Scientist: The target is the phage gp6-like head-tail connector protein from Candidatus Falkowbacteria bacterium: MGTYISQSDVENVFGEDNVLVWSDLDASDSVDATRIATGIATAEEDVENRFRDGDYAIPFSSALSTIKDWCAKLAGLWLYECRPKRDSDTDDEYYAKMREQVDVDIDAYTSGQRRLNLTRADSGSPRAPVVV

The starting nanobody, numbered sequentially like the target, is: QVQLQESGGGLVQAGGSLRLSCAASGSISSLIYMGWYRQAPGKQRELVAAIFSNGKEVYANSVKGRFTISRDNAANTVYLQMNSLKPEDTAVYYCNVYRRGGGRRRKQYWGQGTQVTVSS

Colleague: Every structure and binding outcome here comes from prediction, not measurement.

Scientist: Say what Y33L+Y98M+R106Q in the binder does to the interaction with the target.

Colleague: It loosens the predicted interaction drastically, so the starting design remains our reference. There, both tyrosines lie against target T42 and W78, with Y33 hydrogen-bonding to W78 and Y98 to E81, while R106 forms salt bridges with target D46 and D103. The mutant has no reliable pose. Losing those rings and that charge is a plausible cause, but I can't separate the effects.

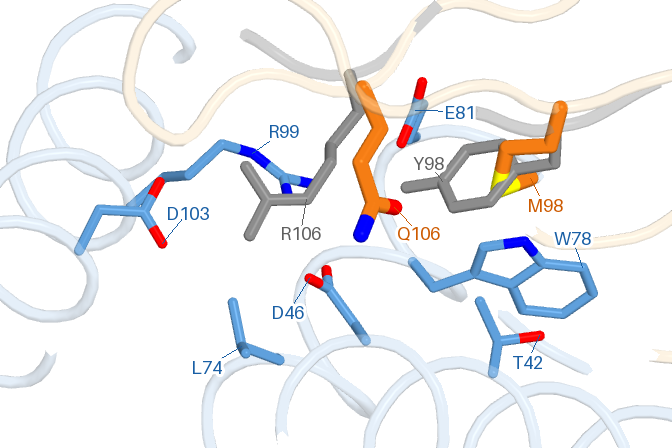
R106Q and Y98M overlaid on the reference pose, with old side chains gray, new ones orange, and target residues including D46, W78 and D103 blue. Only one of the repeated predictions is pictured each time, with dashes for its possible hydrogen bonds; the text goes by what most predictions agree on, which may be fewer bonds.

Scientist: I only have budget for designs that improve binding. Does Y33W+F52L+Y98A qualify?

Colleague: It doesn't; predicted binding falls sharply. In the reference, F52 in CDR2 rests on target helix residues A41, T42 and E45, so all three aromatic side chains touch T42. Enlarging one and shrinking two probably disrupts their joint fit, though there is no dependable pose to inspect.

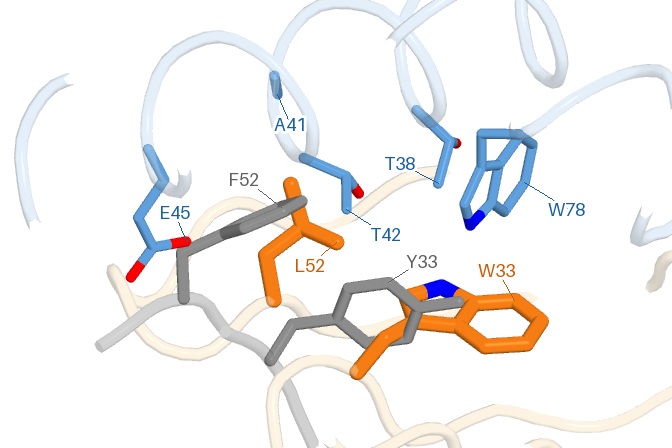
F52L and Y33W beside target A41, T42, E45 and W78.

Scientist: Would G103R help or hurt the interaction?

Colleague: Hurt, according to the prediction. Neither side chain at this CDR3 position keeps a steady contact with the target. Elsewhere, binder R104 loses its salt bridge to target D107, binder L31 loses its backbone hydrogen bond to target N49, and binder K107 approaches the similarly charged target R99. Replacing a flexible glycine may rearrange the loop.

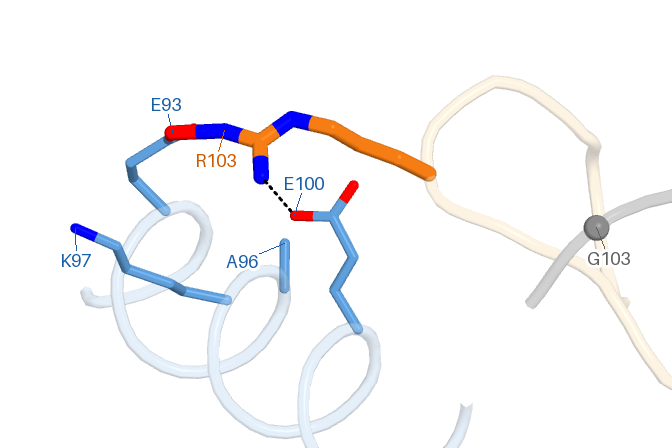
G103R, with the reference overlaid on the new pose, near target E93, A96, K97 and E100.

Scientist: Does I32R+R100Y+R104Y make the binder stick better?

Colleague: No, modelled binding is far worse, with no convincing pose. In the reference, I32 nestles against target T42, E45 and D46, R100 lies against target R50, and R104 pairs with target D107. Arginine near two acids sounds attractive, but it is much longer than isoleucine, and any of the three mutations could be responsible.

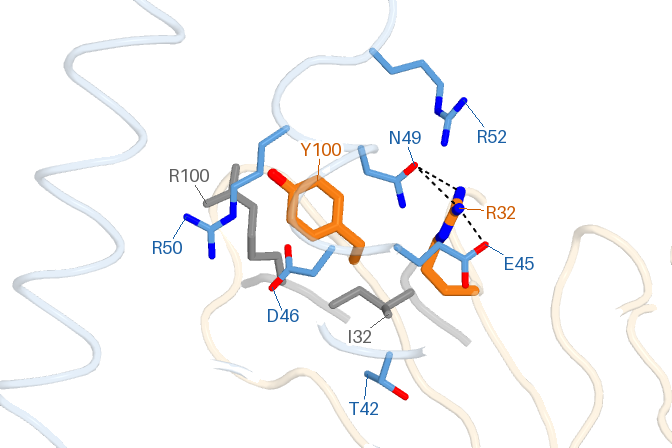
I32R and R100Y with target T42, E45, D46 and R50.

Scientist: What does R100Y alone do to affinity?

Colleague: It lowers predicted affinity severely. Binder R100 sits close to target R50, so removing its positive charge might seem useful. Yet the tyrosine design has no trustworthy pose. I infer that removing the charge is insufficient, and that a large, rigid ring fits poorly here.

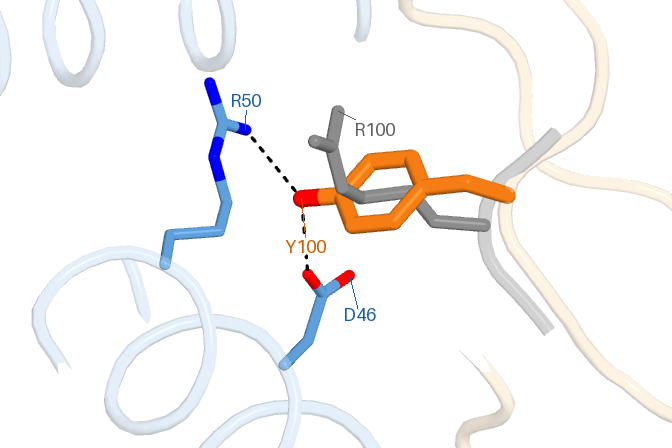
R100Y next to target D46 and R50.

Scientist: Tell me what Y33W by itself does to the interaction.

Colleague: It greatly loosens the modelled interaction, leaving the placement uncertain. This CDR1 tyrosine touches target T42 and hydrogen-bonds to target W78. Tryptophan stays aromatic but lacks the hydroxyl and adds a second ring, which may be more than the space allows.

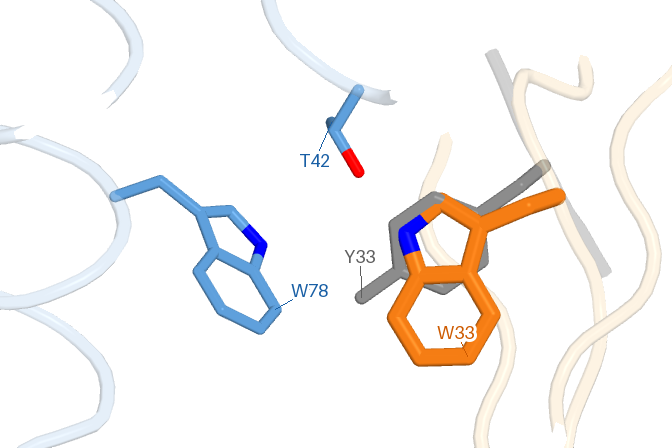
Y33W alongside target T42 and W78.

Scientist: Does S53Q earn a place in my budget?

Colleague: No; computed binding drops steeply. The small CDR2 serine hydrogen-bonds to target E45 and N49. Glutamine can make such bonds too, but its polar end lies farther from the backbone and probably overshoots these partners. No reliable pose emerges to confirm that.

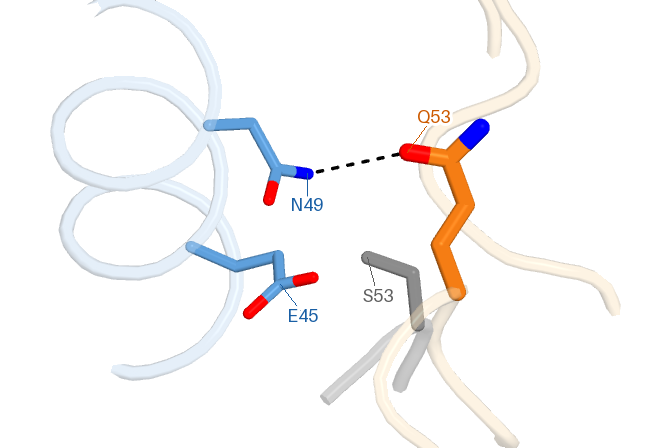
S53Q with target E45 and N49.

Scientist: Would R100I+R104G+R106Y help or hurt?

Colleague: Hurt badly, in the prediction. Removing three CDR3 arginines ends their close approaches to target R50 and R99, but also sacrifices the salt bridges to target D46, D103 and D107. Glycine may slacken the loop as well. With no settled pose and three simultaneous mutations, I can't judge any one of them.

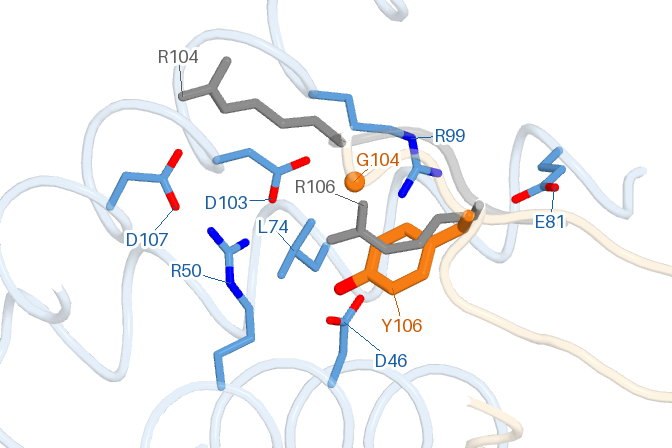
R106Y and R104G overlaid on the reference pose, near target D46, R99, D103 and D107.

Scientist: Next in my panel is I32L. Does it stick better?

Colleague: No, it is predicted to bind much worse and can't be placed with confidence. Isoleucine and leucine have the same mass, but isoleucine branches closer to the backbone. That shape may matter for the fit against target T42, E45 and D46, or for the conformation of CDR1.

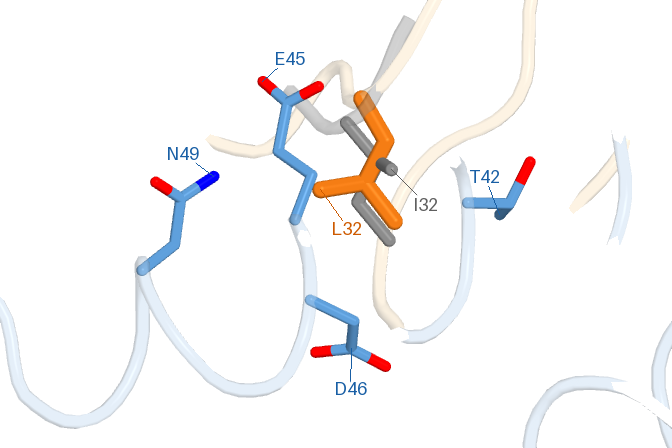
I32L beside target T42, E45, D46 and N49.

Scientist: What does R100I on its own do to affinity?

Colleague: It raises predicted affinity substantially, and this design becomes the reference. The arginine beside target R50 gives way to an isoleucine resting on target D46. Binder Y33 gains contact with target T38, and framework L47 with target T34 and R35, though a few other contacts disappear. Since tyrosine also removes the charge, the benefit probably combines less repulsion with a compact shape. The earlier triple containing R100I hides this gain.

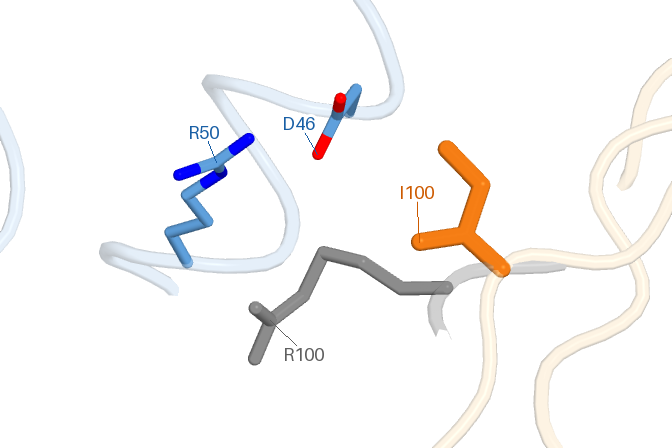
R100I next to target D46 and R50.

Scientist: Say what adding Y33F+R106Y+K107E does to the interaction.

Colleague: It tightens the predicted interaction, so all three join R100I in the reference. Position 106 gives up its salt bridges but no longer puts a positive charge beside target R99. Its tyrosine touches target T42, D46, W78 and R99, hydrogen-bonding to D46 and, through its backbone, to E81. Binder F33 keeps target T38 but loses W78, and position 107 has no steady contact before or after.

The pose also shifts, bringing framework Q44 to target S28 and framework R45 to target L25. Y106 has the most visible new role, but the credit belongs to the combination.

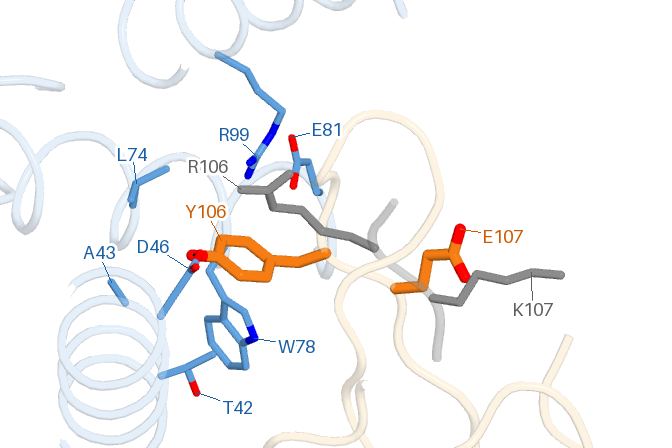
R106Y and K107E with target T42, D46, W78, E81 and R99.

Scientist: Does S53M qualify as an improvement worth funding?

Colleague: It doesn't; expected binding plunges, and no dependable pose remains. Methionine can't replace the serine's hydrogen bond to target E45. With both a polar and a nonpolar longer side chain faring poorly, this position seems to need something small.

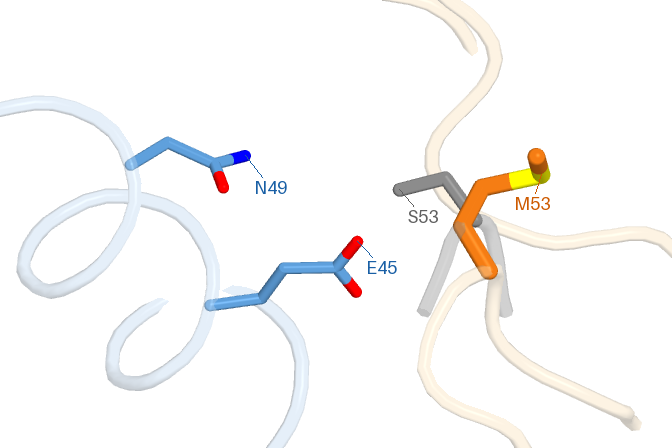
S53M with target E45 and N49.

Scientist: Would R104K help or hurt?

Colleague: It is predicted to hurt. In the reference, R104 lies against target R50 and D103 and forms a salt bridge with target D107. Lysine retains only the backbone hydrogen bond to target R99. The charge is unchanged, so arginine's reach and broad, flat tip probably make the difference.

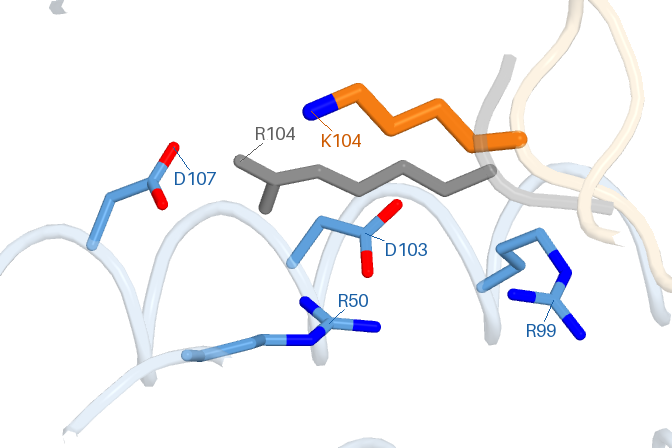
R104K among target R50, R99, D103 and D107.

Scientist: Does Y98V make the binder stick better?

Colleague: Yes, predicted binding improves, and V98 enters the reference. By now, Y98 hydrogen-bonds to target R35 and leans on target W78, whereas valine only grazes W78. Meanwhile binder I32 regains target E45 and D46, and binder S53 regains its hydrogen bond to target N49, although Y106 leaves target T42. A smaller residue may let CDR1 and CDR2 settle against the helix.

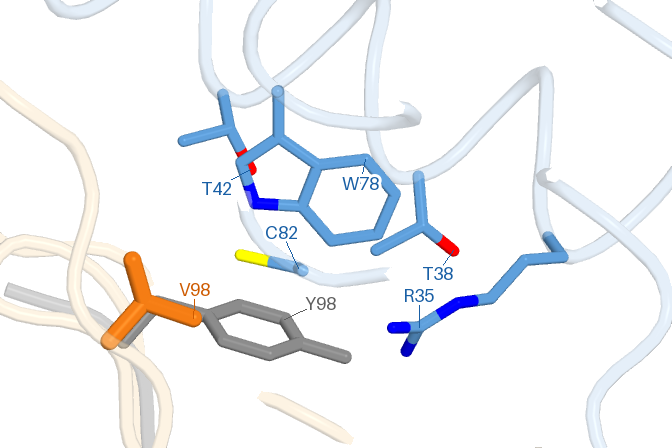
Y98V near target R35, T38, T42 and W78.

Scientist: What does E57T+V98F+R104Y do to affinity?

Colleague: It lowers the computed affinity. Position 57 has no steady contact either way. F98 reaches target T42, W78 and C82, and Y104 touches target R50 and D103 while hydrogen-bonding to D107. However, binder I32 loses target D46, and framework Y37 and R45 lose target L25. Renewed bulk at 98 might unseat those contacts, but this design doesn't isolate it.

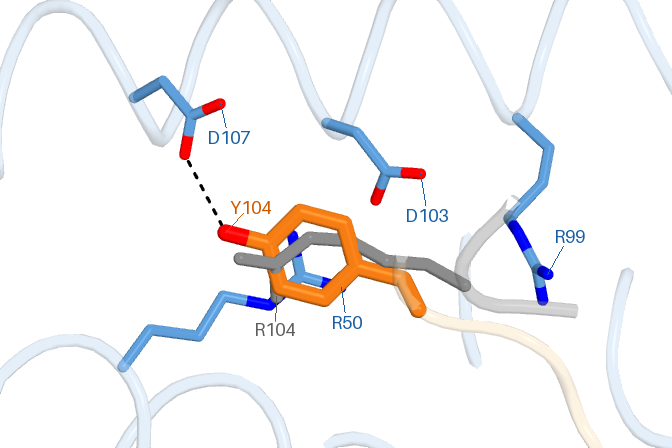
R104Y among target R50, R99, D103 and D107.

Scientist: Tell me what R105W does to the interaction.

Colleague: It loosens it in the model. This CDR3 arginine lies against target E81 and R99. Tryptophan keeps both and adds target D92 and A96, so the contacts don't explain the decline.

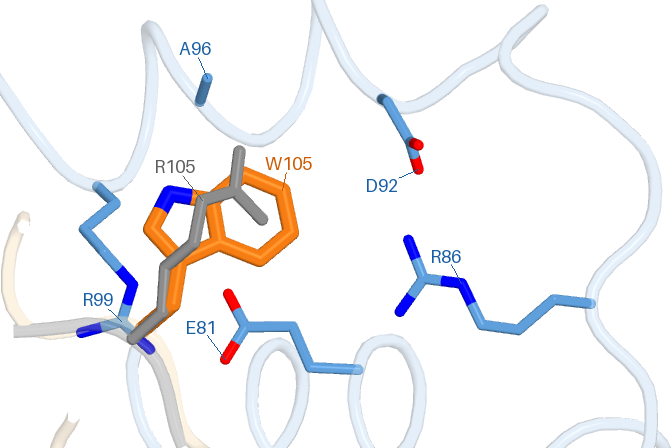
R105W with target E81, D92, A96 and R99.

Scientist: On a budget reserved for improvements, does N54S qualify?

Colleague: It doesn't; predicted binding is about flat, so the reference keeps N54. Both residues hydrogen-bond to target E45 through the CDR2 backbone. Serine exchanges asparagine's packing against E45 for another hydrogen bond, apparently an even trade.

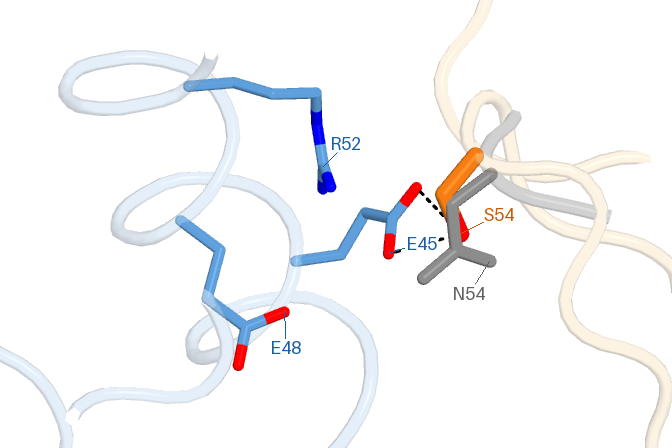
N54S beside target E45, E48 and R52.

Scientist: Which design comes out best overall?

Colleague: The one carrying Y33F+Y98V+R100I+R106Y+K107E. It has a confidently modelled interface and is predicted to bind far better than the start: QVQLQESGGGLVQAGGSLRLSCAASGSISSLIFMGWYRQAPGKQRELVAAIFSNGKEVYANSVKGRFTISRDNAANTVYLQMNSLKPEDTAVYYCNVVRIGGGRRYEQYWGQGTQVTVSS

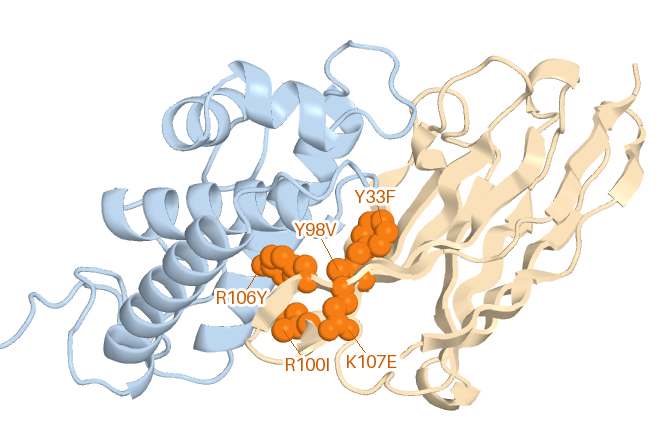
The whole final complex, with the target pale blue, the binder pale orange, and side chains that differ from the start as orange spheres.

Scientist: So what does this target want from a binder?

Colleague: The predictions favor a close fit along the target helix running through T38, T42, D46 and N49. On the binder, that means isoleucine at 32 and 100, phenylalanine at 33 and 52, and a small hydrogen-bonding serine at 53. Valine suits 98 despite making little contact, and 54 accepts asparagine or serine.

In CDR3, the favored design uses Y106 to span target D46, W78 and R99, though its benefit appears only together with F33 and E107. It keeps arginine at 104, against target D103, and at 105, against target E81 and R99, while Q108 hydrogen-bonds to target R35 and C82. The framework takes part too: Y37, R45 and W110 gather around target L25, R45 pairs with target D26, and Q44 bonds to target S28.

On the binder, the predictions disfavor arginine or tyrosine at 100, tryptophan at 33 or 105, long side chains at 53, and arginine in place of G103. Even conservative mutations such as I32L and R104K weaken predicted binding, so match the shape of each site as well as its charge.